# Reading a minibinder interface on a FlgD/Vpr Ig-like domain

How can a small helical protein hold on to a surface built from strands and loops? This site, on a bacterial FlgD/Vpr Ig-like domain-containing protein, mixes nonpolar side chains with lysines and exposed backbone. Covering nonpolar surface is generally favorable, but any polar group that loses its water needs a new partner.

The target sequence: MLTIDEDVLPEDFALHQNYPNPFNPTTQIQYDLPEDQFVNIVIYDVMGRNIRNLMNVNQTAGYHVIRWDARNDMGEGVAAGMYIYTIQAGEFNASKKMVLLK

The starting binder, 66 residues long: SNYAYDPSFASPEEFIRRGRKLVADNRRELANSGASAFIRRMMEENFDELEQFLDEFDAKVRRARQ

All structures and outcomes here come from computation, and no affinity has been measured. Each variant is compared with the parent, the best design up to that point, and every substitution is in the binder.

## 1. Y3->N

What happens when Y3->N puts a small amide in place of a ring in the binder's opening loop? The variant is expected to be a weaker binder. Neither it nor the starting design has a reliable position on the target, so contacts cannot explain the difference. Y3 stays.

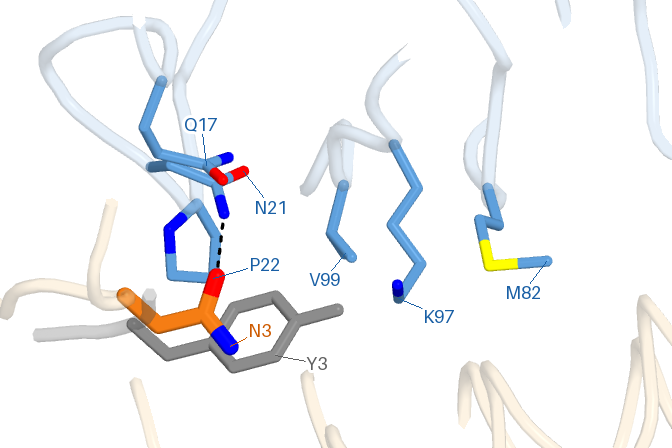
Y3->N near target N21, P22 and V99, with the old side chain gray, the new one orange and target residues blue. These views use one predicted model apiece and draw its polar contacts as dashes; a bond that most other predictions lack is treated as absent in the text.

## 2. E29->I

Does it matter if E29->I replaces a negative charge in helix 1 with a branched hydrocarbon? Predicted binding is about the same. The placement remains uncertain, leaving no contacts to compare, and the starting design continues as the parent.

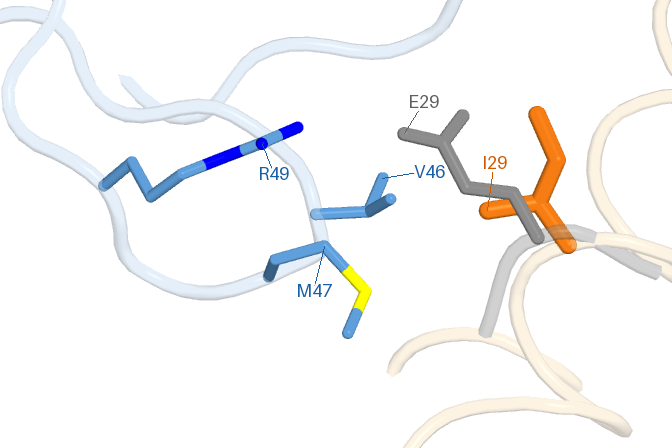
E29->I beside target V46, M47 and R49.

## 3. F15->R

How about adding a charge to helix 1 with F15->R? A weaker binder is expected. Arginine is far more costly to remove from water than phenylalanine, which may matter here, but without a dependable model of either complex that is only a guess. F15 is kept.

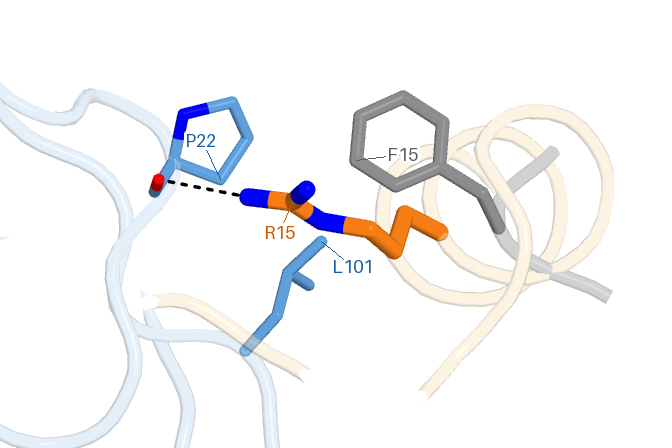
F15->R with target P22 and L101.

## 4. Y3->Q

What does a longer amide, Y3->Q, do in the opening loop? This variant is also expected to bind more weakly, and it is set aside. There are still no trustworthy contacts, although the two amide results together hint that tyrosine's size or nonpolar surface is useful.

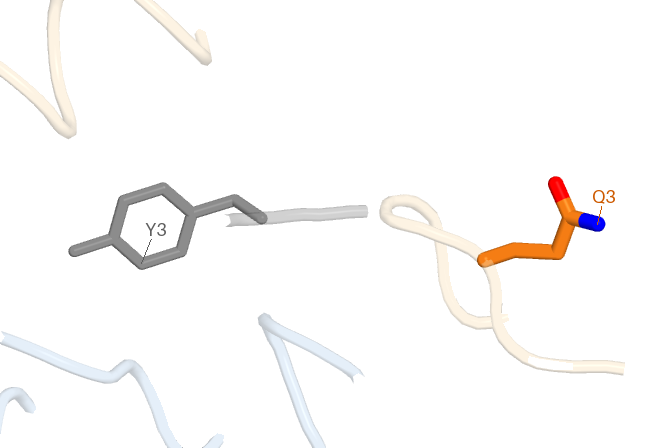
Y3->Q, with the old binder laid onto the new pose and no target residue near enough to draw.

## 5. R18->W

And if R18->W exchanges a flexible, positive side chain in helix 1 for a broad aromatic one? The prediction is a weaker binder, so R18 remains. Neither design settles convincingly on the target, and the cause is unresolved.

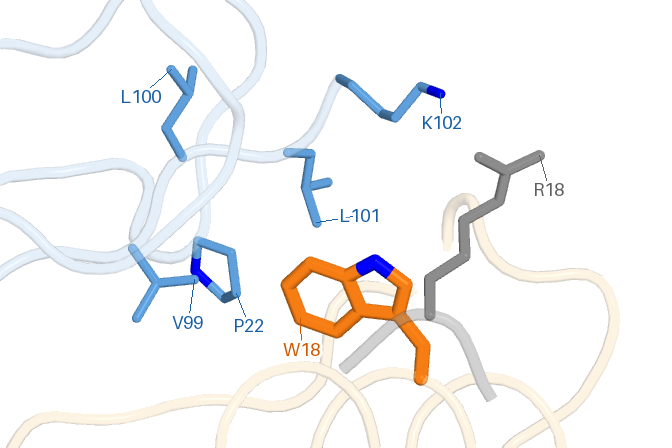
R18->W near target P22, V99, L101 and K102.

## 6. L50->F

What follows when L50->F swaps one nonpolar residue for another in helix 2? The variant is expected to be a far stronger binder, and it becomes the parent.

With leucine the binder has no reliable placement. With phenylalanine it has one, and F50 rests against target P22, M82 and V99. Proline, methionine and valine all offer nonpolar surface to an aromatic ring. A reasonable inference is that the broad, flat ring spans this patch in a way that the smaller, branched leucine cannot.

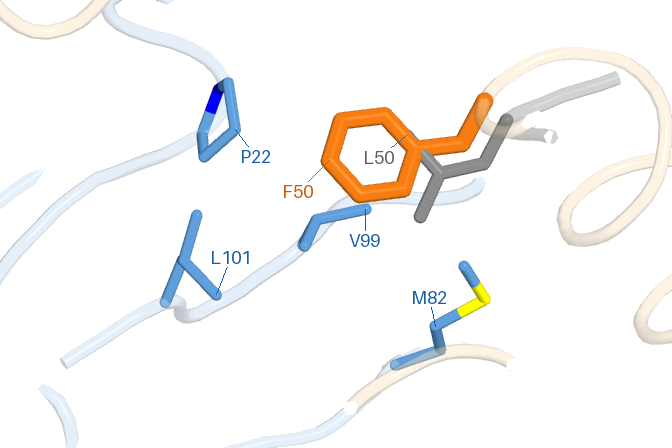
L50->F among target P22, M82, V99 and L101.

## 7. L22->E and A35->L

How does the design respond to L22->E in helix 1 together with A35->L in the loop between the helices? Expected binding is far weaker, and neither substitution is kept.

In the parent, L22 lies across target A80, G81, M82, V99 and L101, while A35 only grazes target V46. The variant loses its defined placement altogether. Putting a carboxylate against so much nonpolar surface seems the likelier cause, but the two substitutions are not tested separately.

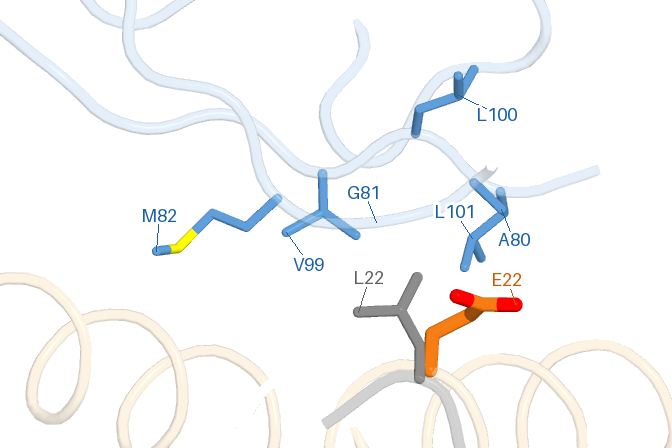
L22->E facing target A80, G81, M82, V99 and L101.

## 8. F50->M

What does F50->M do by offering a flexible nonpolar chain in helix 2? It gives a design expected to be a far weaker binder. The ring's contacts with target P22, M82 and V99 give way to an uncertain complex, so F50 stays. Since both leucine and methionine fall short, this patch appears to need the ring's shape or size as well as its nonpolar character.

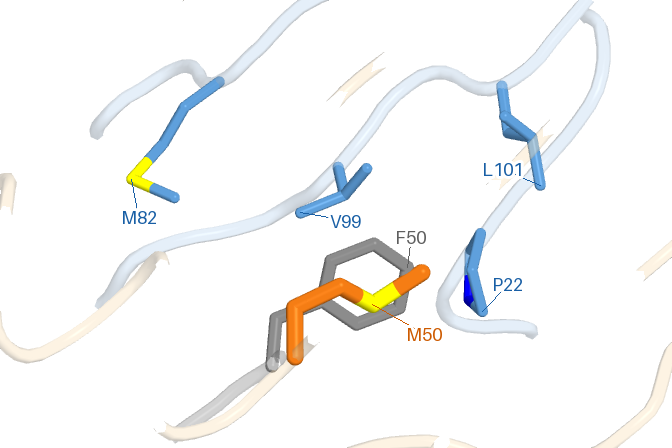
F50->M beside target P22, M82, V99 and L101.

## 9. R18->K and E29->L

Where do two helix 1 substitutions, R18->K and E29->L, leave the design? A far stronger binder is expected, and both pass into the new parent.

K18 retains arginine's hydrogen bond to the backbone of target K102. E29 had touched target V46 and M47 and formed a salt bridge with target R49, whereas L29 contacts just V46. Elsewhere, binder I39 now meets target G48.

Leucine beside valine may be worth more than an exposed salt bridge, which competes with water. Still, neither substitution can take the credit alone. The earlier E29->I made little difference, albeit with another shape and in a parent lacking F50.

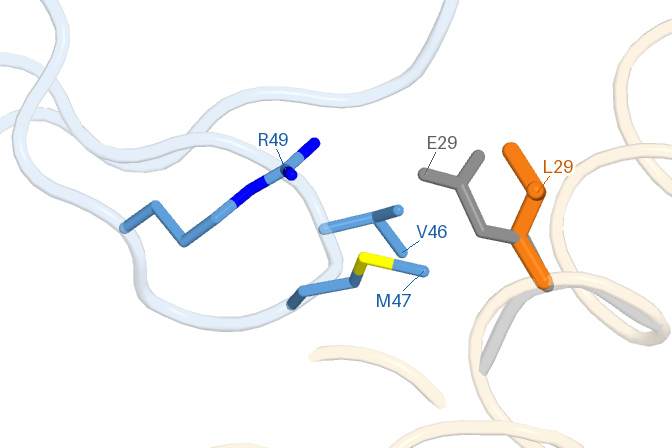
E29->L with target V46, M47 and R49.

## 10. Y3->E and M42->W

What comes of pairing Y3->E in the opening loop with M42->W in helix 2? The variant is expected to be a far weaker binder, and the parent stands.

Before the change, Y3 leans on target N21 and V99, and M42 fits against target strand residues I84, S95 and K97. Afterward, the binder cannot be placed with confidence. Glutamate gives up the ring's nonpolar surface, and rigid tryptophan may not fit where methionine can bend. Either or both could be responsible.

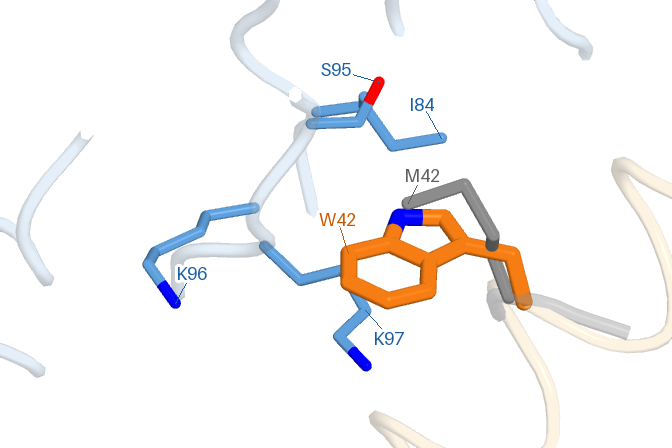
M42->W near target I84, S95, K96 and K97, with the variant laid onto the parent's pose.

## 11. L30->Y

How does a larger side chain, L30->Y, fare in helix 1? Binding is predicted to be far weaker, so leucine is retained.

L30 only brushes target V46, and Y30 finds no consistent partner on the target. Other contacts disappear too: binder Y3 with target V99, binder N26 with target G81, and binder I39 with target G48. Such scattered losses suggest that tyrosine shifts the way the binder sits. A residue with little direct contact can apparently still matter a great deal.

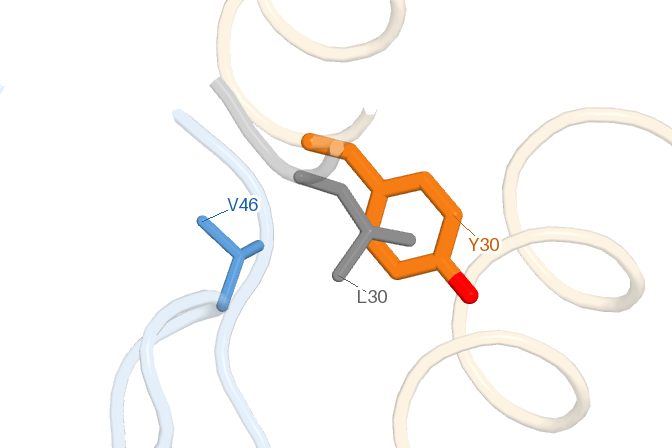
L30->Y next to target V46.

## 12. N46->G

What if N46->G removes a side chain from helix 2 entirely? The result is expected to be a stronger binder and takes over as the parent.

N46 had pressed against target M82 and K97, which G46 scarcely reaches. Binder F9 leaves target K102 and gains target P22, F23 and N24. Meanwhile, binder L22 loses target M82, and binder N26 loses target G81.

Glycine usually destabilizes a helix, so something presumably compensates. Removing the amide may relieve crowding or spare a polar group from burial, letting the binder settle differently.

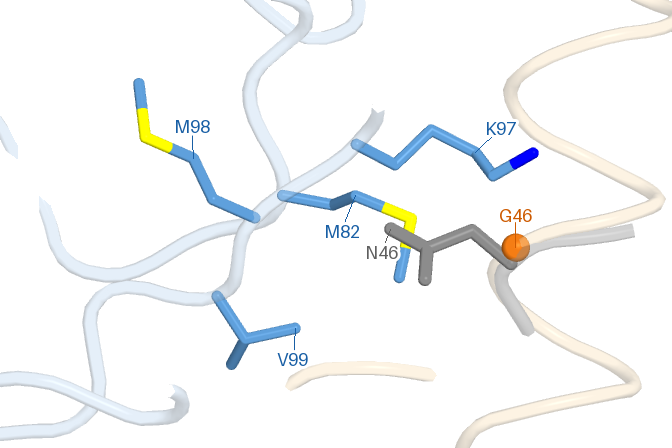
N46->G near target M82, K97, M98 and V99.

## 13. Y3->L

What is the effect of Y3->L, a nonpolar substitution in the opening loop? Expected binding hardly changes, and the parent keeps tyrosine.

Y3 contacts target N21, P22 and V99, while L3 reaches only N21. Binder N2 loses its backbone hydrogen bond to target N21, binder F9 trades target P22 and F23 for K102, and binder N26 regains target G81. These shifts may roughly cancel. Leucine is tolerated where the amides were not, suggesting a preference for nonpolar surface, though the parents differ.

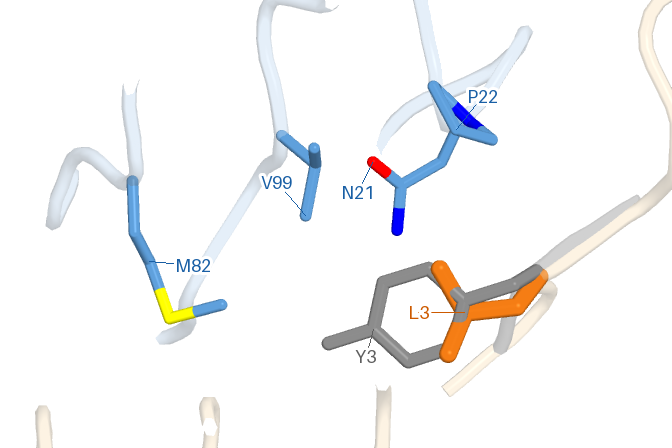
Y3->L with target N21, P22, M82 and V99.

## 14. F38->R

Does exchanging a ring for a charge in helix 2, F38->R, make a difference? The variant is expected to bind about as well as the parent and is not carried forward.

F38 makes only glancing contact with target S95, to which R38 forms a hydrogen bond. Binder N26 and L30 pick up target G81 and V46, respectively, while binder M42 loses target K96. The new hydrogen bond may simply replace one with water, yielding little net gain.

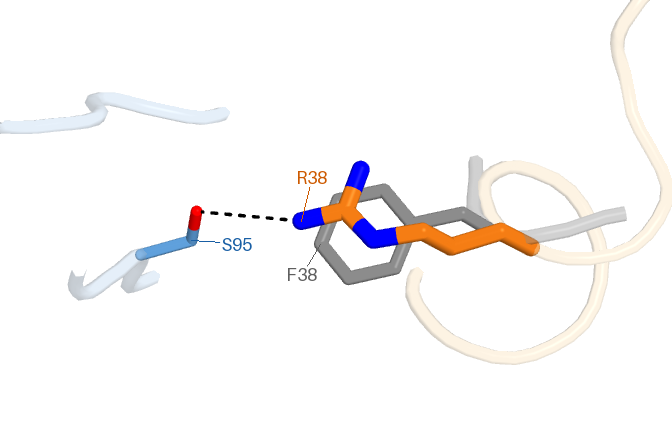
F38->R beside target S95.

## 15. N2->Q

What does N2->Q change by lengthening an amide in the opening loop? Predicted affinity stays about level, and N2 remains.

Both residues lie against target Q17. N2 also has a backbone hydrogen bond to target N21, whereas Q2 hydrogen-bonds to target Q17. This looks like an even exchange of polar interactions.

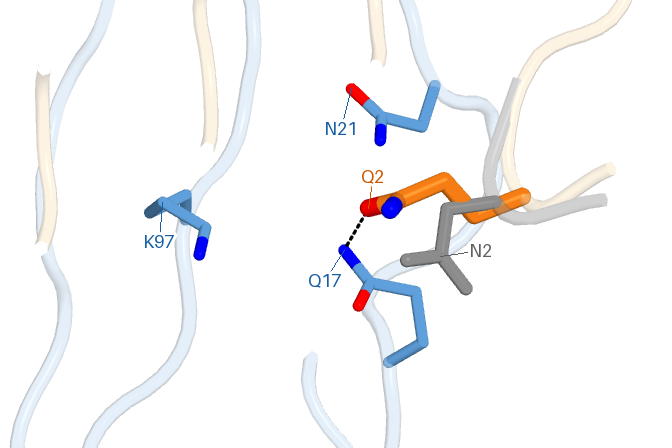
N2->Q near target Q17, N21 and K97.

## 16. F15->K and L22->K

How does helix 1 take two lysines, F15->K and L22->K? A far weaker binder is expected, and the parent is unchanged.

F15 had covered target P22 and L101, with L22 against target A80, G81, V99 and L101. With the lysines, no dependable binding arrangement remains. Burying charges on this nonpolar surface is probably costly. That fits the earlier variants containing F15->R and L22->E, although the share due to each lysine is unknown.

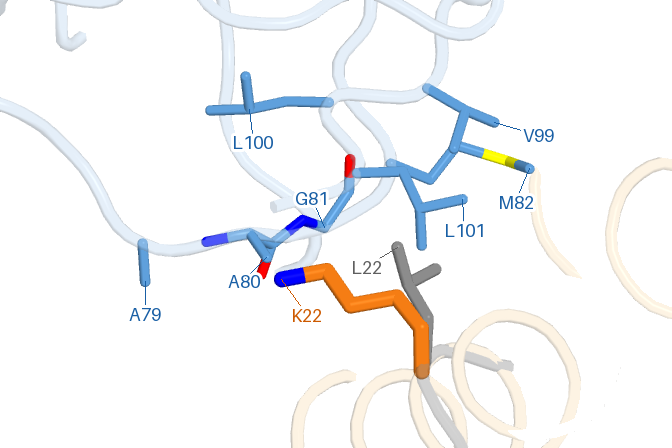
L22->K near target A80, G81, V99 and L101, with the variant laid onto the parent's pose.

## What does this target want from a binder?

The best design overall is variant 12, which carries R18->K, E29->L, N46->G and L50->F. It is expected to be a far stronger binder than the start, and its interface is modelled with confidence.

Its sequence: SNYAYDPSFASPEEFIRKGRKLVADNRRLLANSGASAFIRRMMEEGFDEFEQFLDEFDAKVRRARQ

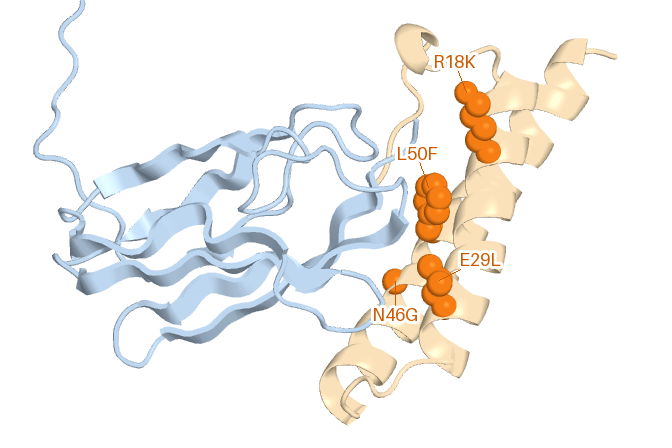
The final complex, with the target pale blue, the binder pale orange and side chains that differ from the start as orange spheres.

The predictions favor a nonpolar center over target P22, M82, V99 and L101. The clearest preference is for phenylalanine at binder position 50, over leucine or methionine. Binder F9, F15, L22 and F47 complete this cover. Nearby, binder M42 and M43 lie around target I84, and L29 meets target V46.

Polar contacts surround that center in the model. Binder N2 and A4 make backbone hydrogen bonds with target N21, binder K18 and N26 bond to the backbone of target K102 and M82, respectively, and binder E45 pairs with target K97. Several of these positions are never varied, so their importance is inferred from structure alone.

Elsewhere in the binder, the predictions favor glycine over asparagine at 46 and tyrosine or leucine at 3, and they tolerate the alternatives tried at 2 and 38. They argue against amides at 3, arginine at 15, tryptophan at 18 and tyrosine at 30. On the less certain evidence of paired substitutions, they also discourage tryptophan at 42 and a charge of either sign at 22.